User: The target is a polyketide cyclase / dehydrase and lipid transport protein from Actinomycetota, possibly one domain of it.

Target sequence: MIHNVHERELPVGTGQAGPLLDGILDPDRTIWPVERWLPMTMDRPLGVGARGGHGPIPYDCTAYEPGRLVEFTFAPSLGLKGTHSLEVLPGPRHGTSLLRHTIAGRPEGVMRLLWPLVIRWLHDALLEDLLDRAAAAVGHPPARPNRWPLWTRLCYRFLETKPSPQTTTRARPE

Starting minibinder: MLTEEEIYKEMKKDIKEMDRMYNIMKFLVEKGLLKLKGSPKEFKEYYEKYKKEYFEYYKKYYRRRRRR

Folding the sequences together gives this model.
Amino acid sequence: MIHNVHERELPVGTGQAGPLLDGILDPDRTIWPVERWLPMTMDRPLGVGARGGHGPIPYDCTAYEPGRLVEFTFAPSLGLKGTHSLEVLPGPRHGTSLLRHTIAGRPEGVMRLLWPLVIRWLHDALLEDLLDRAAAAVGHPPARPNRWPLWTRLCYRFLETKPSPQTTTRARPE
Amino acid sequence: MLTEEEIYKEMKKDIKEMDRMYNIMKFLVEKGLLKLKGSPKEFKEYYEKYKKEYFEYYKKYYRRRRRR
């Protein structure tokens, strides 16, 4: 069983954090770290029945509560039986919020190897980049930006995790 | 504060774990279950070169932290 959680306390209330969740598909304001990672795309706006994914990872929206929760269910073809979700919750300190992403599911077949060897490393890096971007979007960029582990950098370089050179031009990291 | 021998020992342990992950990944690529951006030969050559340089990079990182 997979239960993978990434979260960040934001120094703003849920009313200011909620729009970050709602705007995840909007290229002008997304917290999805599109400079380094293949974007999340859907065939329609967020809502139950929207179909899409990011890169090789297909999923459909199965719950949506504006400003509070969005849930996606992985397509059966992925081999991960479960969901991933993004939530905005009241934070532990007064006037703050908690932005939380959760994967909960059962890997099947080859995914039982792919998850611990590759996908979890890339996912962890994607989500921590996303949470850094969320913090910056509310005016409080982290003092120490996310640094990828060595294995993650190797996986990223040799796997199809970002737009191809023929479809986009990407900035080189410096 | 770690000595160079302790740093080397930790780095060898990390490299051993990476070798294990690399070999399983290579197997998945050979079976068509995972697709690489380049050739498997390019991936192997990059990985081997990177392992050789990994210890030297890590030593420089520790030296820089001690200077500041």

Nothing here is measured in a lab; the structures and the effects of substitutions are all computational predictions.

What happens when the binder gets M21Y and Y54R?

Reply: The calculation disfavors this mutant. In the starting design, M21 in the binder's first helix lies against the target's L117, W121 and W151, while Y54 in the second helix rests on the target's L150. The mutant has no reliable modelled pose. Tyrosine may be too bulky at 21, or arginine a poor partner for leucine, but the two effects cannot be separated.

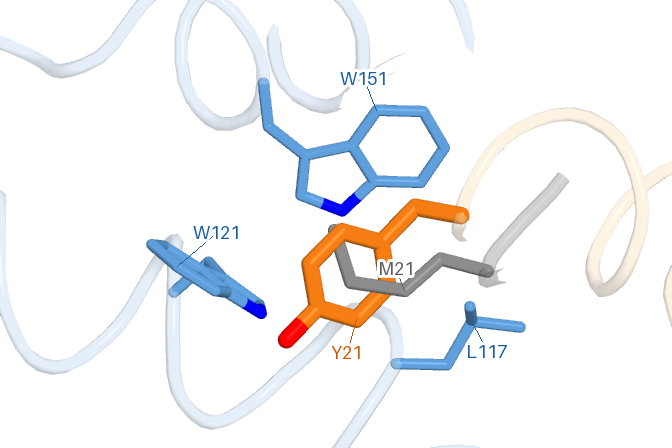
M21Y beside the target's L117, W121 and W151, with the old side chain in gray, the new one in orange and target residues in blue. Throughout, dashed lines are the polar contacts of just the one model drawn; the text goes by what most predictions agree on, which may be fewer bonds.

User: What about M18F?

Reply: It is predicted to be harmless, with no real gain. M18, in the first helix, touches the target's L150 and W151, and phenylalanine keeps only W151. Elsewhere, the binder's K35 gains a backbone hydrogen bond with the target's E160, and its K37 bonds to the backbone of the target's Y156. These shifts may offset each other. The starting design remains the running best.

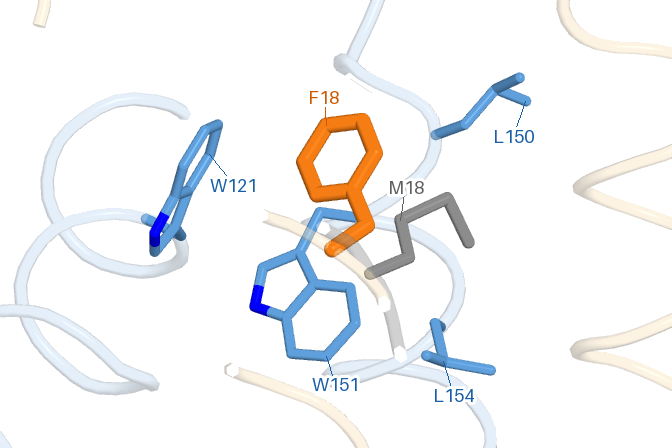
M18F with the target's W121, L150, W151 and L154.

User: And L28Y?

Reply: L28Y is predicted to be harmful. This first-helix leucine only grazes the target's V110, L113 and L114, and with tyrosine the binder cannot be placed with confidence. A larger, hydroxyl-bearing ring may fit poorly against that aliphatic patch.

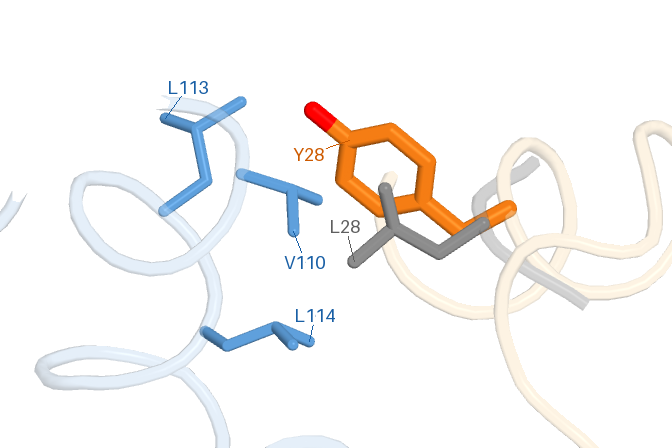
L28Y with the target's V110, L113 and L114.

User: How does Y46P with Y54F fare?

Reply: The pair is disfavored by the calculation. In the second helix, Y46 covers the target's L154, R157 and F158, and Y54 meets its L150. The mutant's pose is uncertain. Proline is the likelier culprit, since it removes a broad ring and disrupts helical hydrogen bonding, though it is not tested alone.

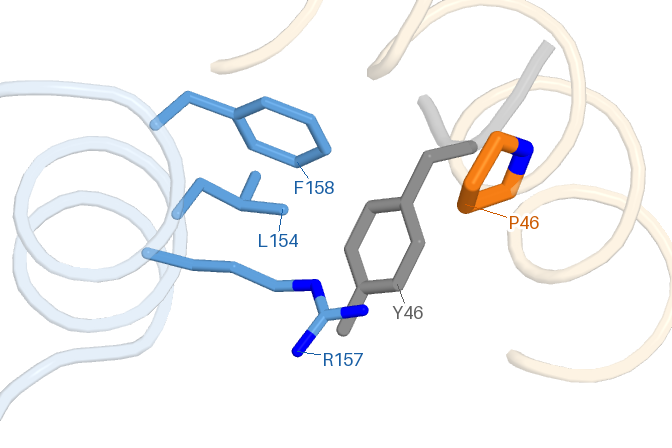
Y46P, laid onto the earlier design's pose, with the target's L154, R157 and F158.

User: What if M21Y is paired with M25Y?

Reply: The predicted effect is harmful. The two methionines sit a helical turn apart and share the target's W151, with M21 also reaching its L117 and W121. No dependable pose emerges for the mutant. Replacing flexible chains with rigid rings may crowd this surface.

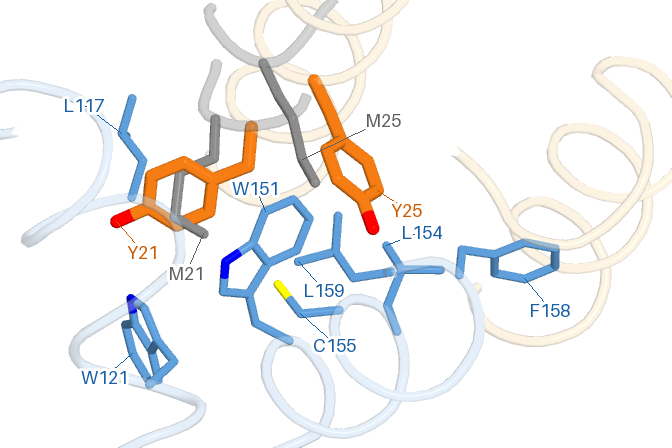
M21Y and M25Y with the target's L117, W121, W151, L154, C155, F158 and L159.

User: And M21L with L33N?

Reply: The calculation disfavors them and leaves the pose unresolved. Leucine keeps position 21 nonpolar, but its branched shape may sit differently among the target's L117, W121 and W151. Asparagine replaces a loop leucine that leans on the target's V110. Either substitution could be responsible.

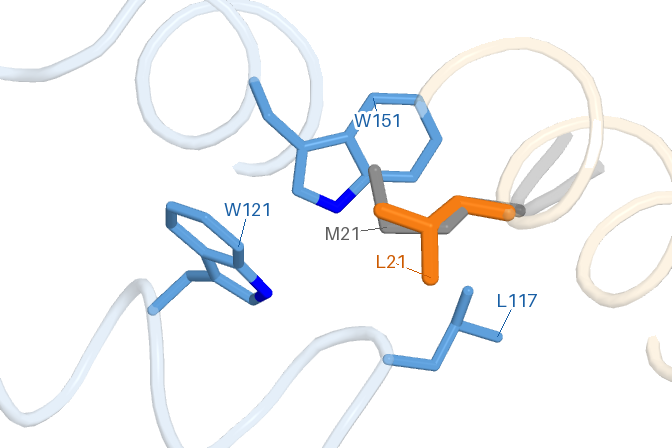
M21L with the target's L117, W121 and W151.

User: What does M25Q do?

Reply: It is predicted to be harmful. M25 nestles against the target's W151, and the glutamine mutant has no trustworthy pose. The side chains are similar in length, which suggests that the polar amide is the problem in these greasy surroundings.

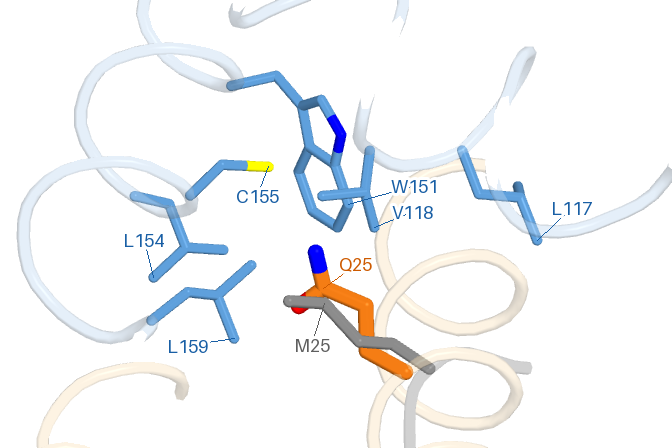
M25Q with the target's L117, V118, W151, L154, C155 and L159.

User: How about L2K?

Reply: L2K is favored by the calculation and becomes the running best. Position 2, in the binder's N-terminal tail, has no lasting contact with the target as either leucine or lysine. The binder's E42 newly settles against the target's F158, but the contacts do not explain how this distant substitution helps.

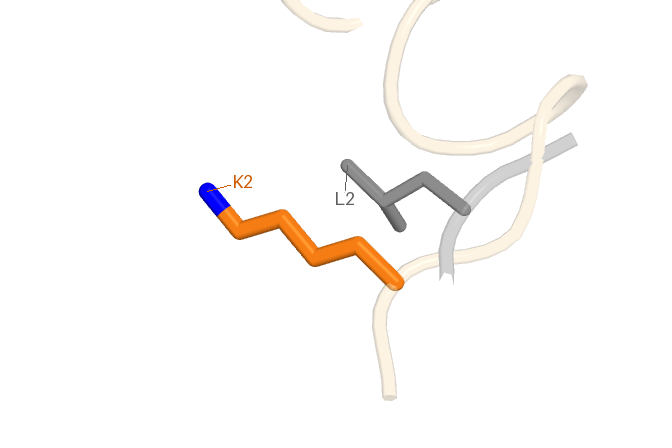
L2K, with the old binder laid onto the new pose and no target residue near enough to draw.

User: What is the effect of E17D?

Reply: On the L2K background, it is predicted to be harmful. E17, in the first helix, does not steadily touch the target, yet shortening it leaves the pose uncertain. Aspartate is a weaker helix former than glutamate, but no contact accounts for the result.

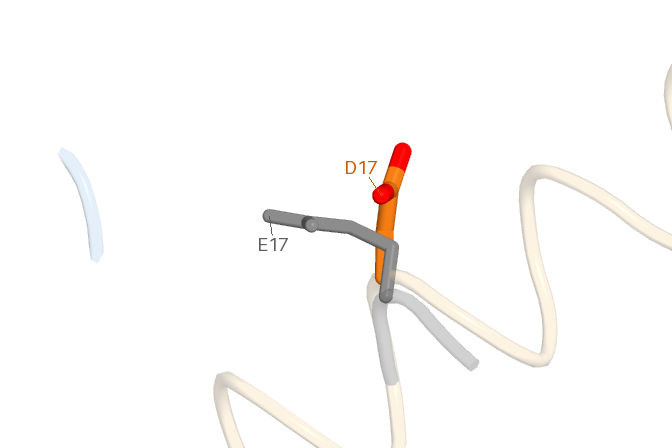
E17D, with no target residue near enough to draw.

User: And L36E together with F43K?

Reply: The calculation strongly disfavors this mutant and gives it no convincing pose. The binder's loop residue L36 brushes the target's F158 and L159, while F43 in the second helix presses on the target's L154 and F158. Putting charges beside this hydrophobic patch is probably costly, although each substitution's share is unknown.

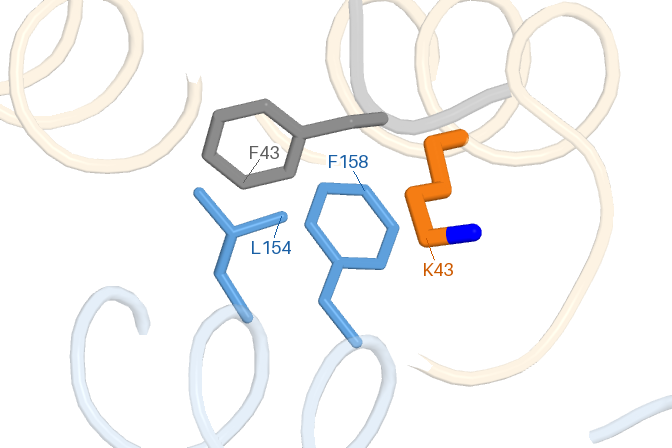
F43K with the target's L154 and F158.

User: What about E42D?

Reply: It is predicted to be very harmful. E42, early in the second helix, lies against the target's F158, and with aspartate the placement becomes unreliable. The charge is unchanged, so glutamate's extra methylene may matter for reaching the target.

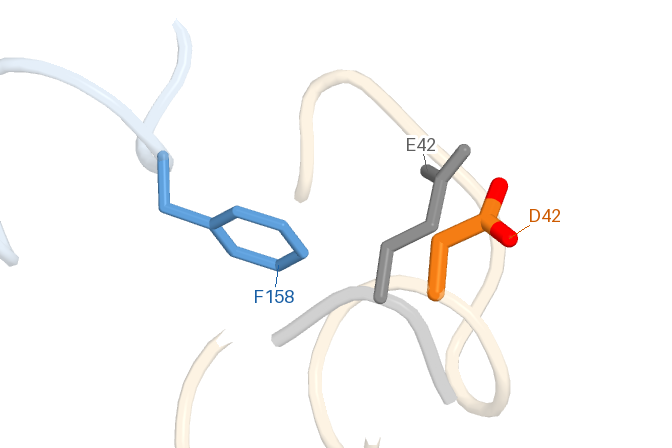
E42D with the target's F158.

User: What happens when E17D is combined with M21N?

Reply: This mutant is strongly favored by the calculation, and both substitutions join L2K in the running best. N21 keeps methionine's contacts with the target's L117 and W151 but gives up W121, which D17 now touches. The binder's D14 also comes against the target's P149 and L150 and hydrogen bonds to the L150 backbone, while the binder's Y22 and Y47 lose contact with W151.

A smaller residue at 21 may let the first helix settle into a new position. Because E17D alone is disfavored, the gain depends on M21N, but whether M21N would suffice by itself is untested.

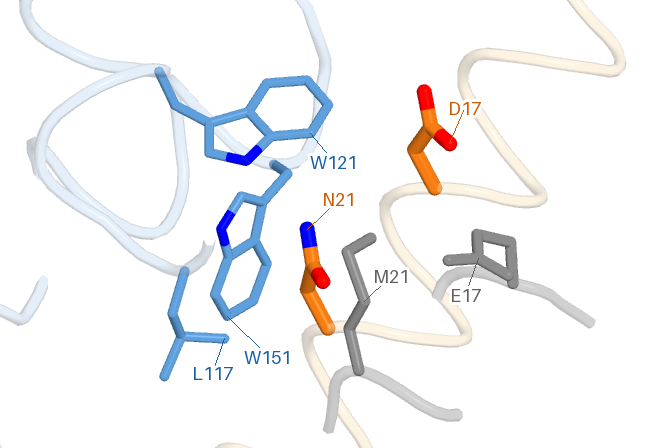
M21N and E17D with the target's L117, W121 and W151.

User: How does E42W do?

Reply: The predicted harm is large. E42 rests on the target's F158, close to its R157, and the tryptophan mutant finds no clear pose. An indole might seem a natural partner for phenylalanine, but it is bulky and lacks the negative charge that complements arginine.

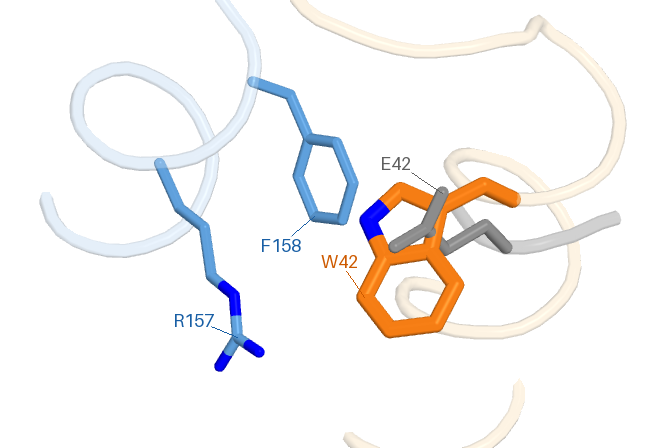
E42W with the target's R157 and F158.

User: And D17Q with Y54F?

Reply: Together they are heavily disfavored by the calculation. In the running best, D17 touches the target's W121, and Y54 sits on its L150 and hydrogen bonds to its R147. Neither Q17 nor F54 holds a steady contact. The binder's D14 also loses its hold on the target's P149 and L150, although Y46 gains the target's L154. This end of the interface seems to loosen, whether from the longer, neutral residue at 17, the missing hydroxyl at 54, or both.

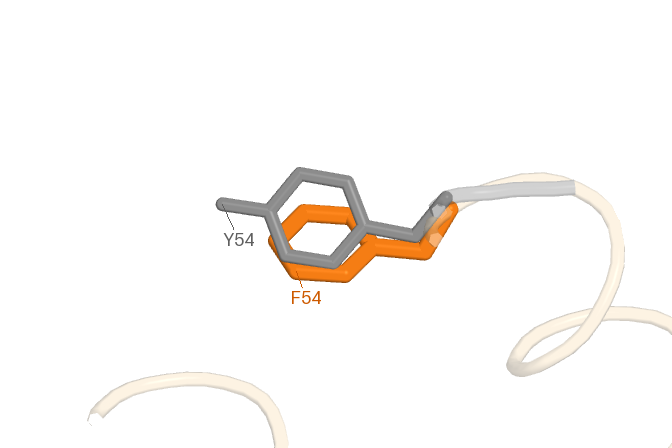
Y54F, with the old binder laid onto the new pose and no target residue near enough to draw.

User: What does M18F do on the current background?

Reply: Here it is predicted to be helpful, and it enters the running best. F18 keeps methionine's contacts with the target's L150, W151 and L154, whereas in the starting design the same substitution gives up L150. With the first helix seated differently, the broad ring may fill this hydrophobic site better. The binder's K37 trades side-by-side contact with the target's E160 for a hydrogen bond to its backbone, and Y54 loses its bond to the target's R147.

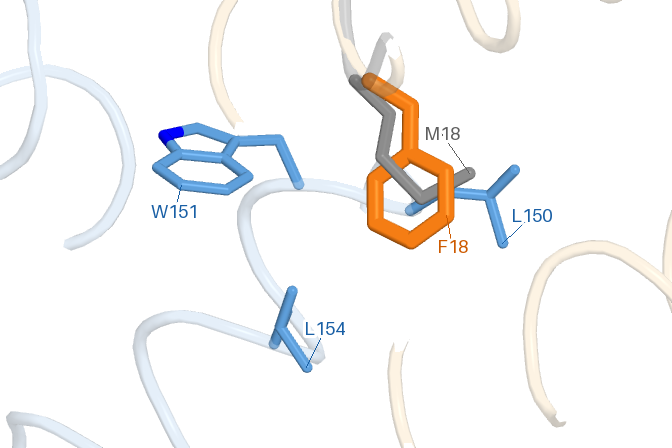
M18F with the target's L150, W151 and L154.

User: And E42D, now that F18 is in place?

Reply: The calculation disfavors it. E42 now forms a salt bridge with the target's R157 as well as touching its F158. Aspartate keeps F158 but loses the bridge, and a new hydrogen bond from the binder's Y46 to R157 apparently does not compensate. As before, the shorter chain seems to lack reach.

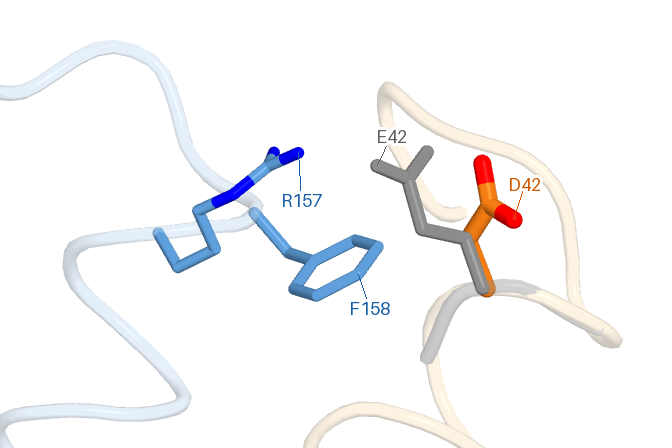
E42D with the target's R157 and F158.

User: What about G38V with F43M?

Reply: This mutant is predicted to be harmful. V38 leans on the target's F158, which the loop glycine only skims, and the binder's Y46 gains a hydrogen bond to the target's R157. However, M43 keeps only F158, where phenylalanine also spans the target's W151 and L154. The binder's K37 loses its contact and backbone pairing with F158, along with its bond to the target's E160 backbone. Valine may strain the loop and methionine may underfill the site, but neither is tested separately.

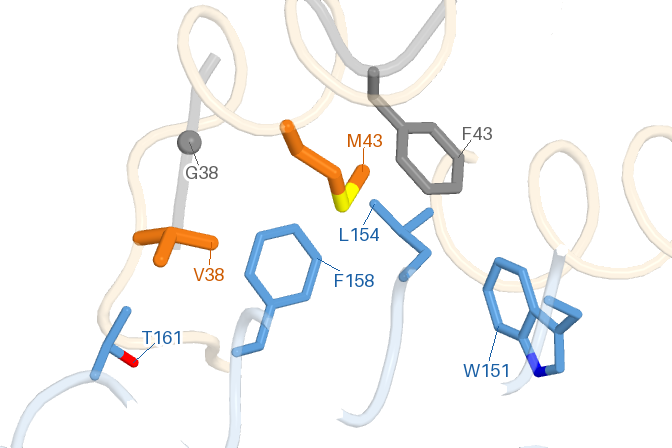
F43M and G38V with the target's W151, L154, F158 and T161.

User: Which design is best overall?

Reply: The one carrying L2K, E17D, M18F and M21N. The calculation favors it by a wide margin over the start and models its interface with confidence.

Final sequence: MKTEEEIYKEMKKDIKDFDRNYNIMKFLVEKGLLKLKGSPKEFKEYYEKYKKEYFEYYKKYYRRRRRR

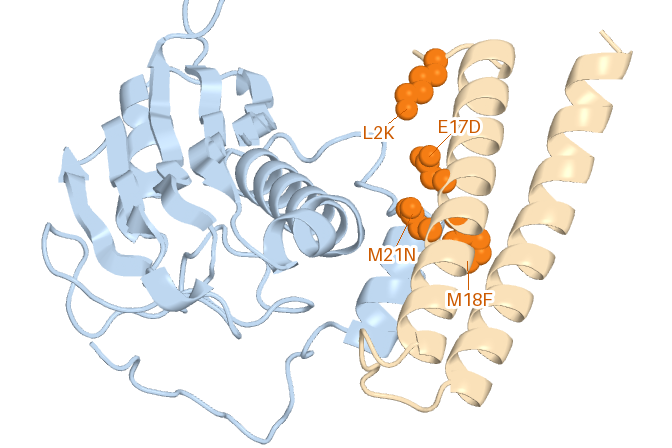
The final complex, with the target in pale blue, the binder in pale orange and the side chains that differ from the start as orange spheres.

User: What does this target want from a binder?

Reply: The predictions favor nonpolar cover for the target's helical L150, W151, L154 and F158. The binder's F18 and F43 supply aromatic rings at the center, flanked by Y46, Y50 and Y54. Its aliphatic I24, M25 and L28 cover the target's L117 and L113, with M25 also reaching W151. Near the target's W121, the short D17 and N21 are favored as a pair.

Polar contacts secure the edges. The binder's D14 bonds to the target's L150 backbone, E42 needs glutamate's length and charge to pair with the target's R157, and K37 hydrogen bonds with the target's F158, E160 and T161. Lysine at 2 is favored for reasons the contacts do not reveal.

The predictions argue against glutamine at 25, tyrosine at 28, and aspartate or tryptophan at 42. With less certainty, since these come in combinations, they also discourage tyrosine at 21, charges at 36 and 43, proline at 46, valine at 38, and replacing F43 or Y54.